The binder covers a patch of β-strands and an adjoining acidic loop on a tail assembly chaperone from an unclassified Caudoviricetes virus.

Target sequence: MAKTFATFELADGTVHTDVRITLQDKLQHERTARAKNWDIEKEAFRTTAFWAWHAGKREGLHDLTWEQFEETAVDAAVYSPEEDDEEPGSAEGLAQS

The starting design is a 63-residue minibinder with two helices: DEEEEDEEIERQYIQIARIFGRKLIRMRESEDFEENKESYRRLARNFRNFLRYFLRWLRRRRQ

The two are predicted to dock like this:
Amino acid sequence: MAKTFATFELADGTVHTDVRITLQDKLQHERTARAKNWDIEKEAFRTTAFWAWHAGKREGLHDLTWEQFEETAVDAAVYSPEEDDEEPGSAEGLAQS
Amino acid sequence: DEEEEDEEIERQYIQIARIFGRKLIRMRESEDFEENKESYRRLARNFRNFLRYFLRWLRRRRQ
Repeated sequence: MAKTFATFELADGTVHTDVRITLQDKLQHERTARAKNWDIEKEAFRTTAFWAWHAGKREGLHDLTWEQFEETAVDAAVYSPEEDDEEPGSAEGLAQS
Repeated sequence: DEEEEDEEIERQYIQIARIFGRKLIRMRESEDFEENKESYRRLARNFRNFLRYFLRWLRRRRQ
């Protein structure tokens, strides 16, 4: 399974990068979307922001409610590197290119 | 369908690159840069690593 990572910027200029999004984050999004009747096929940005928010809160990076994050966060986006790109240790060389 | 998905994925990568770039510029220009040099270097390494994934994704989408 491809791993998905979030990067987001909070209103105070704090940036968190490479926050791992897990199944728990995705399941909570589904429960909330159902409870609030969100149209998830038409709200891709909301899905991305919710995943970033929930993962950040789960990791203790912020204490915002979803509503506060939705109203105040500057930016949020996700990416999923290909699985063959995730050889840690050997592929995580931080040496200058 | 696949082309629309690729365009969305590319927009996500570009948006992440912008977040990294803005933050790195702000850190370099801040008055407390010397105190935050280690954090700046770590973020710069993460940005380079992210760019490797983005460039690799760009290469693959033509295949």

All structures and binding changes here are computed, not measured in the lab. Each mutant is compared with the parent, the best design up to that point, and every substitution is in the binder.

Q: Might Q15L, I16V and Y53F together make this a weaker binder?

A: Yes, it is predicted to be weaker. In the parent, binder Gln15 hydrogen-bonds to target Asp75, Ile16 rests on the target's strands, and Tyr53 lies against target Tyr79, Pro81 and Asp85. The mutant gives up two polar groups and a methyl, but its placement is too uncertain to show which loss matters.

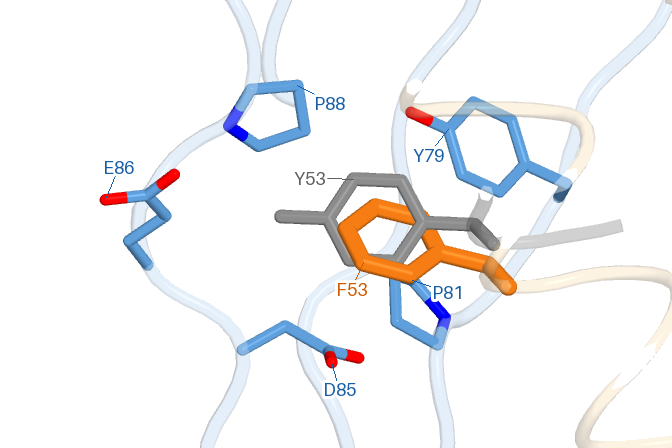
Y53F near target Tyr79, Pro81 and Asp85, with the old side chain gray, the new one orange and target residues blue. In every panel, a dashed line is a polar contact in that particular model; the text counts only contacts that most of the models share.

Q: How would you tag R22E: better, worse or tie?

A: Worse, by a large predicted margin. Binder Arg22, on the first helix, forms salt bridges with target Glu9 and Asp75. The mutant cannot be placed reliably, probably because glutamate turns both attractions into repulsion.

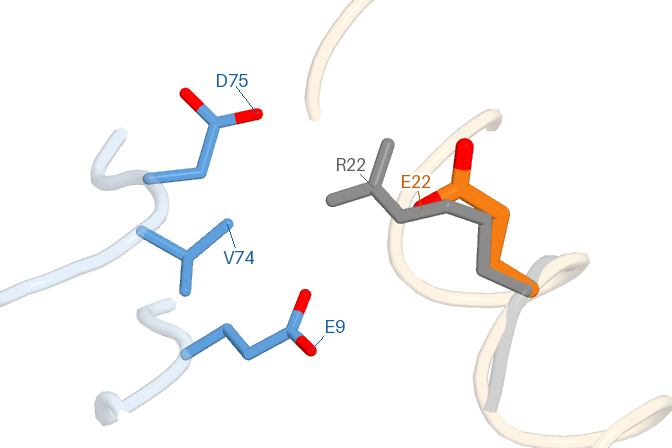
R22E laid onto the parent's pose, near target Glu9 and Asp75.

Q: Does I16A with F50H improve or worsen binding?

A: The pair improves predicted binding and makes the new parent. Binder Ile16 touched target Thr7, Ala77, Val78 and Tyr79; alanine reaches only Tyr79, which His50 also contacts, as Phe50 did. Binder Gln12 gains a hydrogen bond to target Thr48 and Ile19 reaches target Phe8, while some second-helix contacts lapse. A smaller residue may let the first helix settle differently, though neither substitution is tested alone.

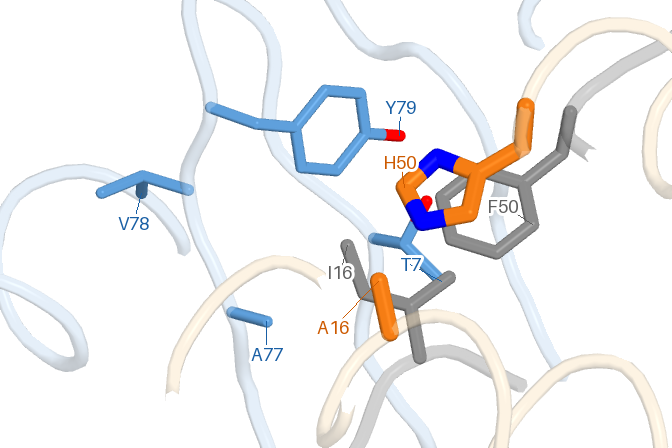
I16A and F50H with target Thr7, Ala77, Val78 and Tyr79.

Q: Would I regret ordering R26K, binding-wise?

A: Probably; predicted binding gets worse. Lysine keeps binder Arg26's salt bridge with target Glu9 but loses its hydrogen bond to the Gly13 backbone and its contact with Ser97. Charge alone seems insufficient here, where arginine's longer, forked end can serve several partners.

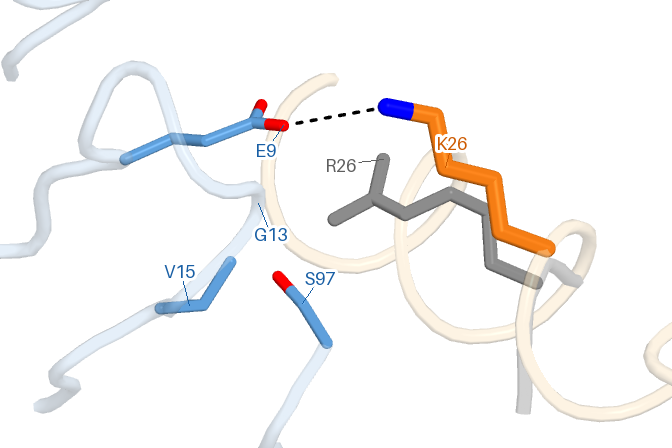
R26K with target Glu9, Gly13 and Ser97.

Q: I wonder, do F20W, K23M and Y53F weaken the binder?

A: Yes, greatly, in the prediction. Binder Phe20 sits on target Thr17, Lys23 hydrogen-bonds to the target backbone at Gly13 and Gln96, and Tyr53 meets target Pro81 and Pro88. Methionine cannot donate those bonds and tryptophan may crowd the strand, but no dependable complex emerges to settle the cause.

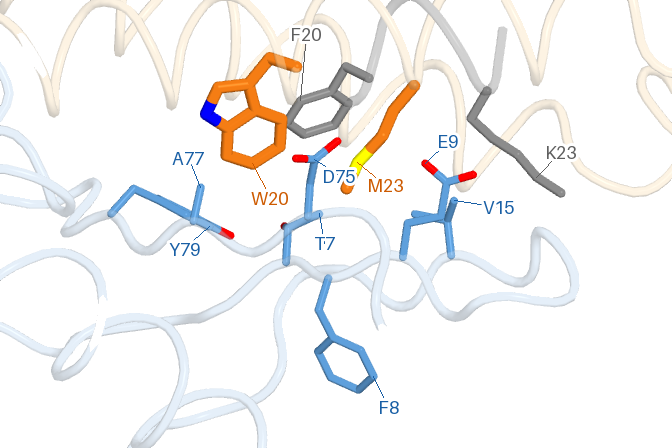
K23M and F20W with target residues including Thr7, Glu9 and Val15.

Q: Better, worse or tie for K23P?

A: Far worse, as modelled, with no trustworthy binding position. Proline removes the amine that bonds to the target backbone and shortens the side chain that lay against target Val15 and Leu94. Lacking a backbone NH, it probably also distorts the first helix.

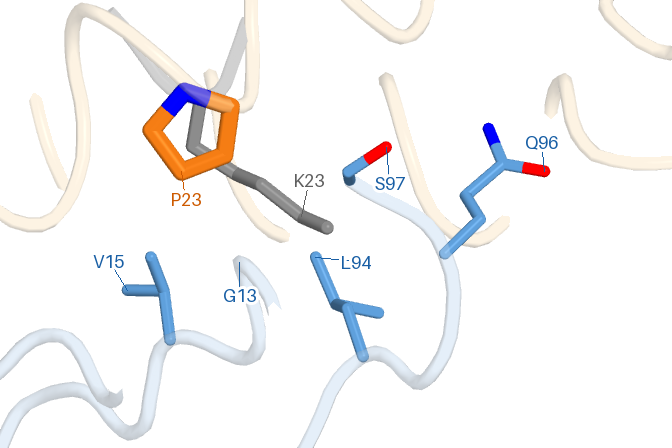
K23P laid onto the parent's pose, near target Gly13, Val15, Leu94 and Gln96.

Q: Can you tell me whether R11K, N36S and Y53F together help or hurt binding?

A: They are predicted to hurt it. Binder Arg11 touched target Phe45 and Asn36 hydrogen-bonded to target Gln96; neither shorter replacement keeps a lasting contact. Binder Phe53 holds target Pro81 but lets go of Pro88, and the first helix loses contacts with target Leu94 and Gln96. These small losses may add up.

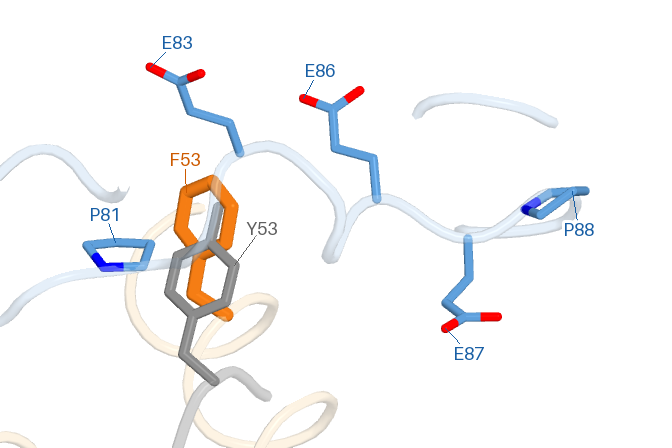
Y53F with target Pro81, Glu86 and Pro88.

Q: Is the mutant with K23F, R52L and Y53F an order I'd regret?

A: Probably; computed binding falls sharply and the arrangement becomes uncertain. Phenylalanine cannot make binder Lys23's hydrogen bonds, leucine cannot replace Arg52's salt bridges with target Glu83 and Glu86, and position 53 loses its hydroxyl. Together they likely leave the binder too nonpolar for this surface.

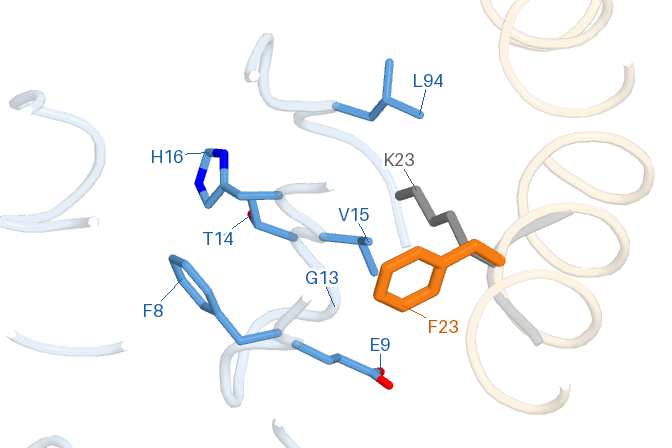
K23F laid onto the parent's pose, near target Gly13, Val15 and Leu94.

Q: Would N49E with R56I give a weaker binder?

A: Yes, a much weaker one is predicted, with no clear docking position. On the second helix, Asn49 has no regular partner, while Arg56 pairs with target Glu83. Adding a negative charge and removing a positive one both plausibly disfavor the acidic loop.

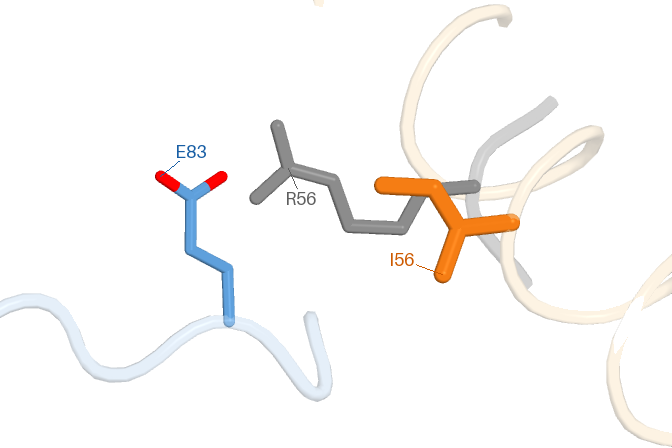
R56I with target Glu83.

Q: Which tag fits N49R: better, worse or tie?

A: Better, by a large predicted margin, and it becomes the parent. Where binder Asn49 held nothing consistently, arginine forms a salt bridge with target Asp18 and lies against Pro88. Binder Phe20 also gains target Thr7 and Tyr53 gains Glu86, although contacts with Leu94 and Gln96 are lost. The long, positive side chain seems to tie the strand to the loop.

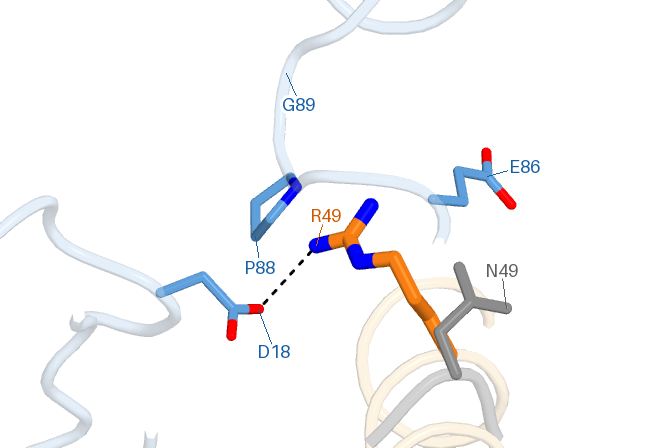
N49R with target Asp18, Glu86 and Pro88.

Q: Do Y53A and R60L improve or worsen binding?

A: They worsen it greatly in the prediction. Binder Tyr53 lies along target Pro81, Asp85, Glu86 and Pro88 and hydrogen-bonds to the Glu86 backbone, while Arg60 pairs with target Glu82. Removing both the ring and the charge probably loosens the hold on the loop, and the mutant has no convincing placement.

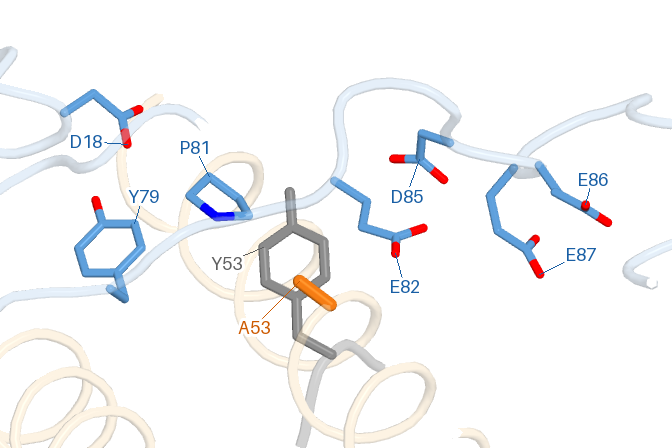
Y53A with target Pro81, Asp85 and Glu86.

Q: Would I be sorry to order R26I with R49K?

A: Probably; expected binding is far worse, and the complex is poorly defined. Isoleucine cannot reproduce binder Arg26's bonds to target Glu9 and Gly13. Lysine retains the charge at 49 but may not span target Asp18 and Pro88 as arginine does. The two effects cannot be separated.

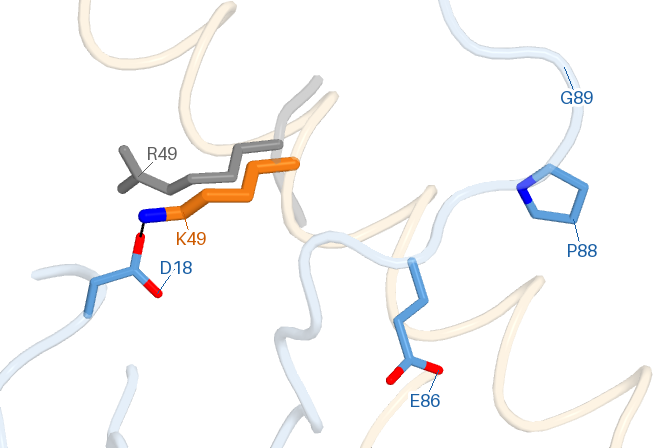
R49K with target Asp18, Glu86 and Pro88.

Q: Might you tell me if F20N with R56E weakens the binder?

A: It does, severely, as computed, leaving no reliable arrangement. Binder Phe20 covers target Thr7 and Thr17, and Arg56 now pairs with target Asp85. Asparagine offers less nonpolar surface and glutamate would face a like charge, so either could contribute.

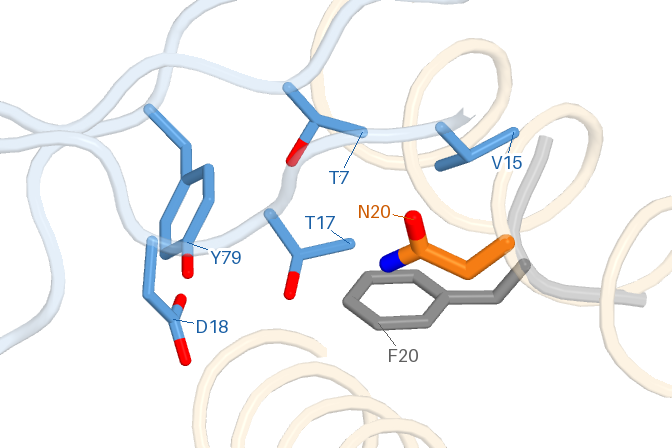
F20N with target Thr7, Val15 and Thr17.

Q: Would you tag E8F, Q15T and F20I together as better, worse or tie?

A: Better in the prediction, and all three pass into the new parent. Binder Glu8 had no stable partner, whereas phenylalanine meets target Ala44 and Phe45. Binder Thr15 stays against target Asp75 and Ala77 without glutamine's hydrogen bond, and Ile20 keeps Thr17 but not Thr7. Elsewhere, binder His50 bonds to target Asp18 and Arg60 to Asp85, while Arg22 releases Asp75. The new hydrophobic contact may outweigh the losses, but no substitution is isolated.

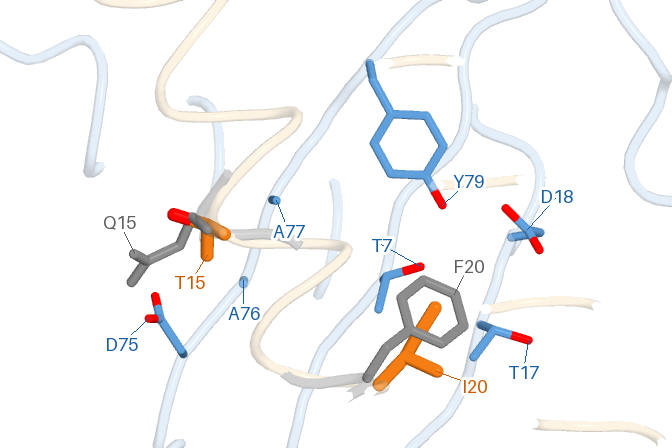
Q15T and F20I with target Thr7, Thr17, Asp75 and Ala77.

Q: Does L43F improve or worsen binding?

A: Neither; the prediction looks neutral, so the parent stays. Binder Leu43, on the second helix, only grazes target Thr17. Phenylalanine reaches both Val15 and Thr17, but binder Tyr53 loses its packing against target Glu86, perhaps cancelling the gain.

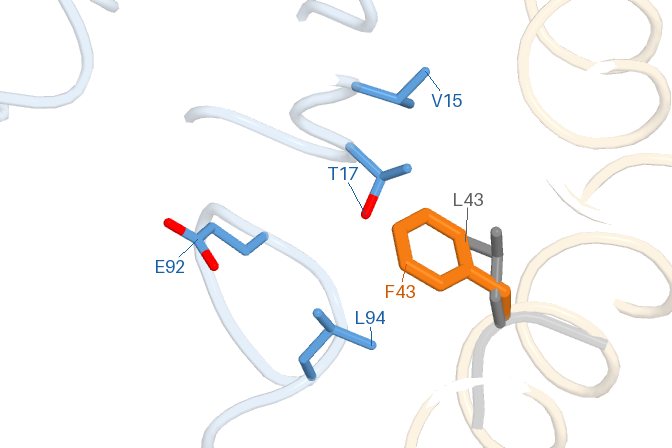
L43F with target Val15 and Thr17.

Q: Is R22K something I'd regret ordering?

A: Not really; predicted binding is about the same, and the parent is kept. Lysine preserves binder Arg22's salt bridge with target Glu9, though binder Thr15 slips off target Asp75. Set beside R22E, this suggests that positive charge matters more here than side-chain shape.

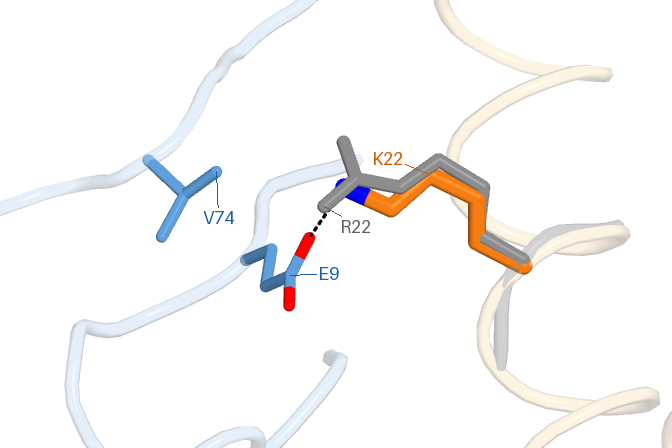
R22K with target Glu9 and Val74.

The best design carries E8F, Q15T, I16A, F20I, N49R and F50H. It has a confidently modelled interface and is predicted to bind far better than the start.

Its sequence is: DEEEEDEFIERQYITAARIIGRKLIRMRESEDFEENKESYRRLARNFRRHLRYFLRWLRRRRQ

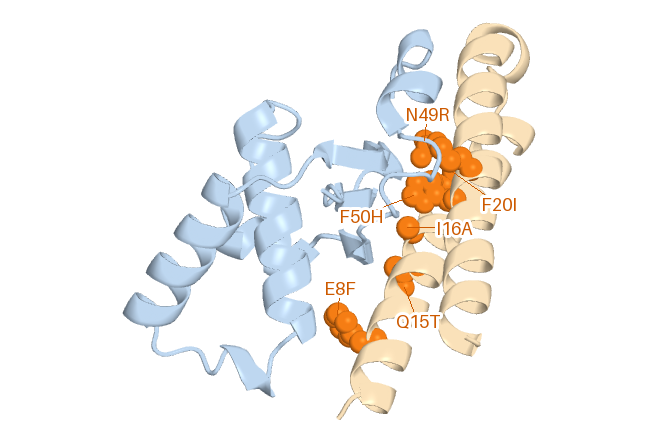
The final complex, with the target pale blue, the binder pale orange and the side chains changed from the start as orange spheres.

The predictions favor a binder with nonpolar contacts on the target's strands and positive charges around them. On the first helix, small residues at binder positions 15 and 16 and hydrophobic ones at 19 and 20 cover the strands, while binder Gln12 bonds to the target's Val78 backbone and binder Phe8 meets target Ala44 and Phe45. Support for the choices at 8, 15, 16, 20 and 50 comes only from combined substitutions. Facing target Glu9 and Gly13, the favored residues are arginine or lysine at 22, lysine at 23 and arginine at 26.

On the second helix, Arg49 reaching target Asp18 is the clearest single predicted gain. Binder His50 meets target Asp18 and Tyr79, Tyr53 lies along the loop, and Arg52, Arg56 and Arg60 pair with its acidic residues. The predictions disfavor acidic side chains opposite these carboxylates, proline at 23, lysine at 26, and combinations that trade the interface's positive charges for nonpolar groups.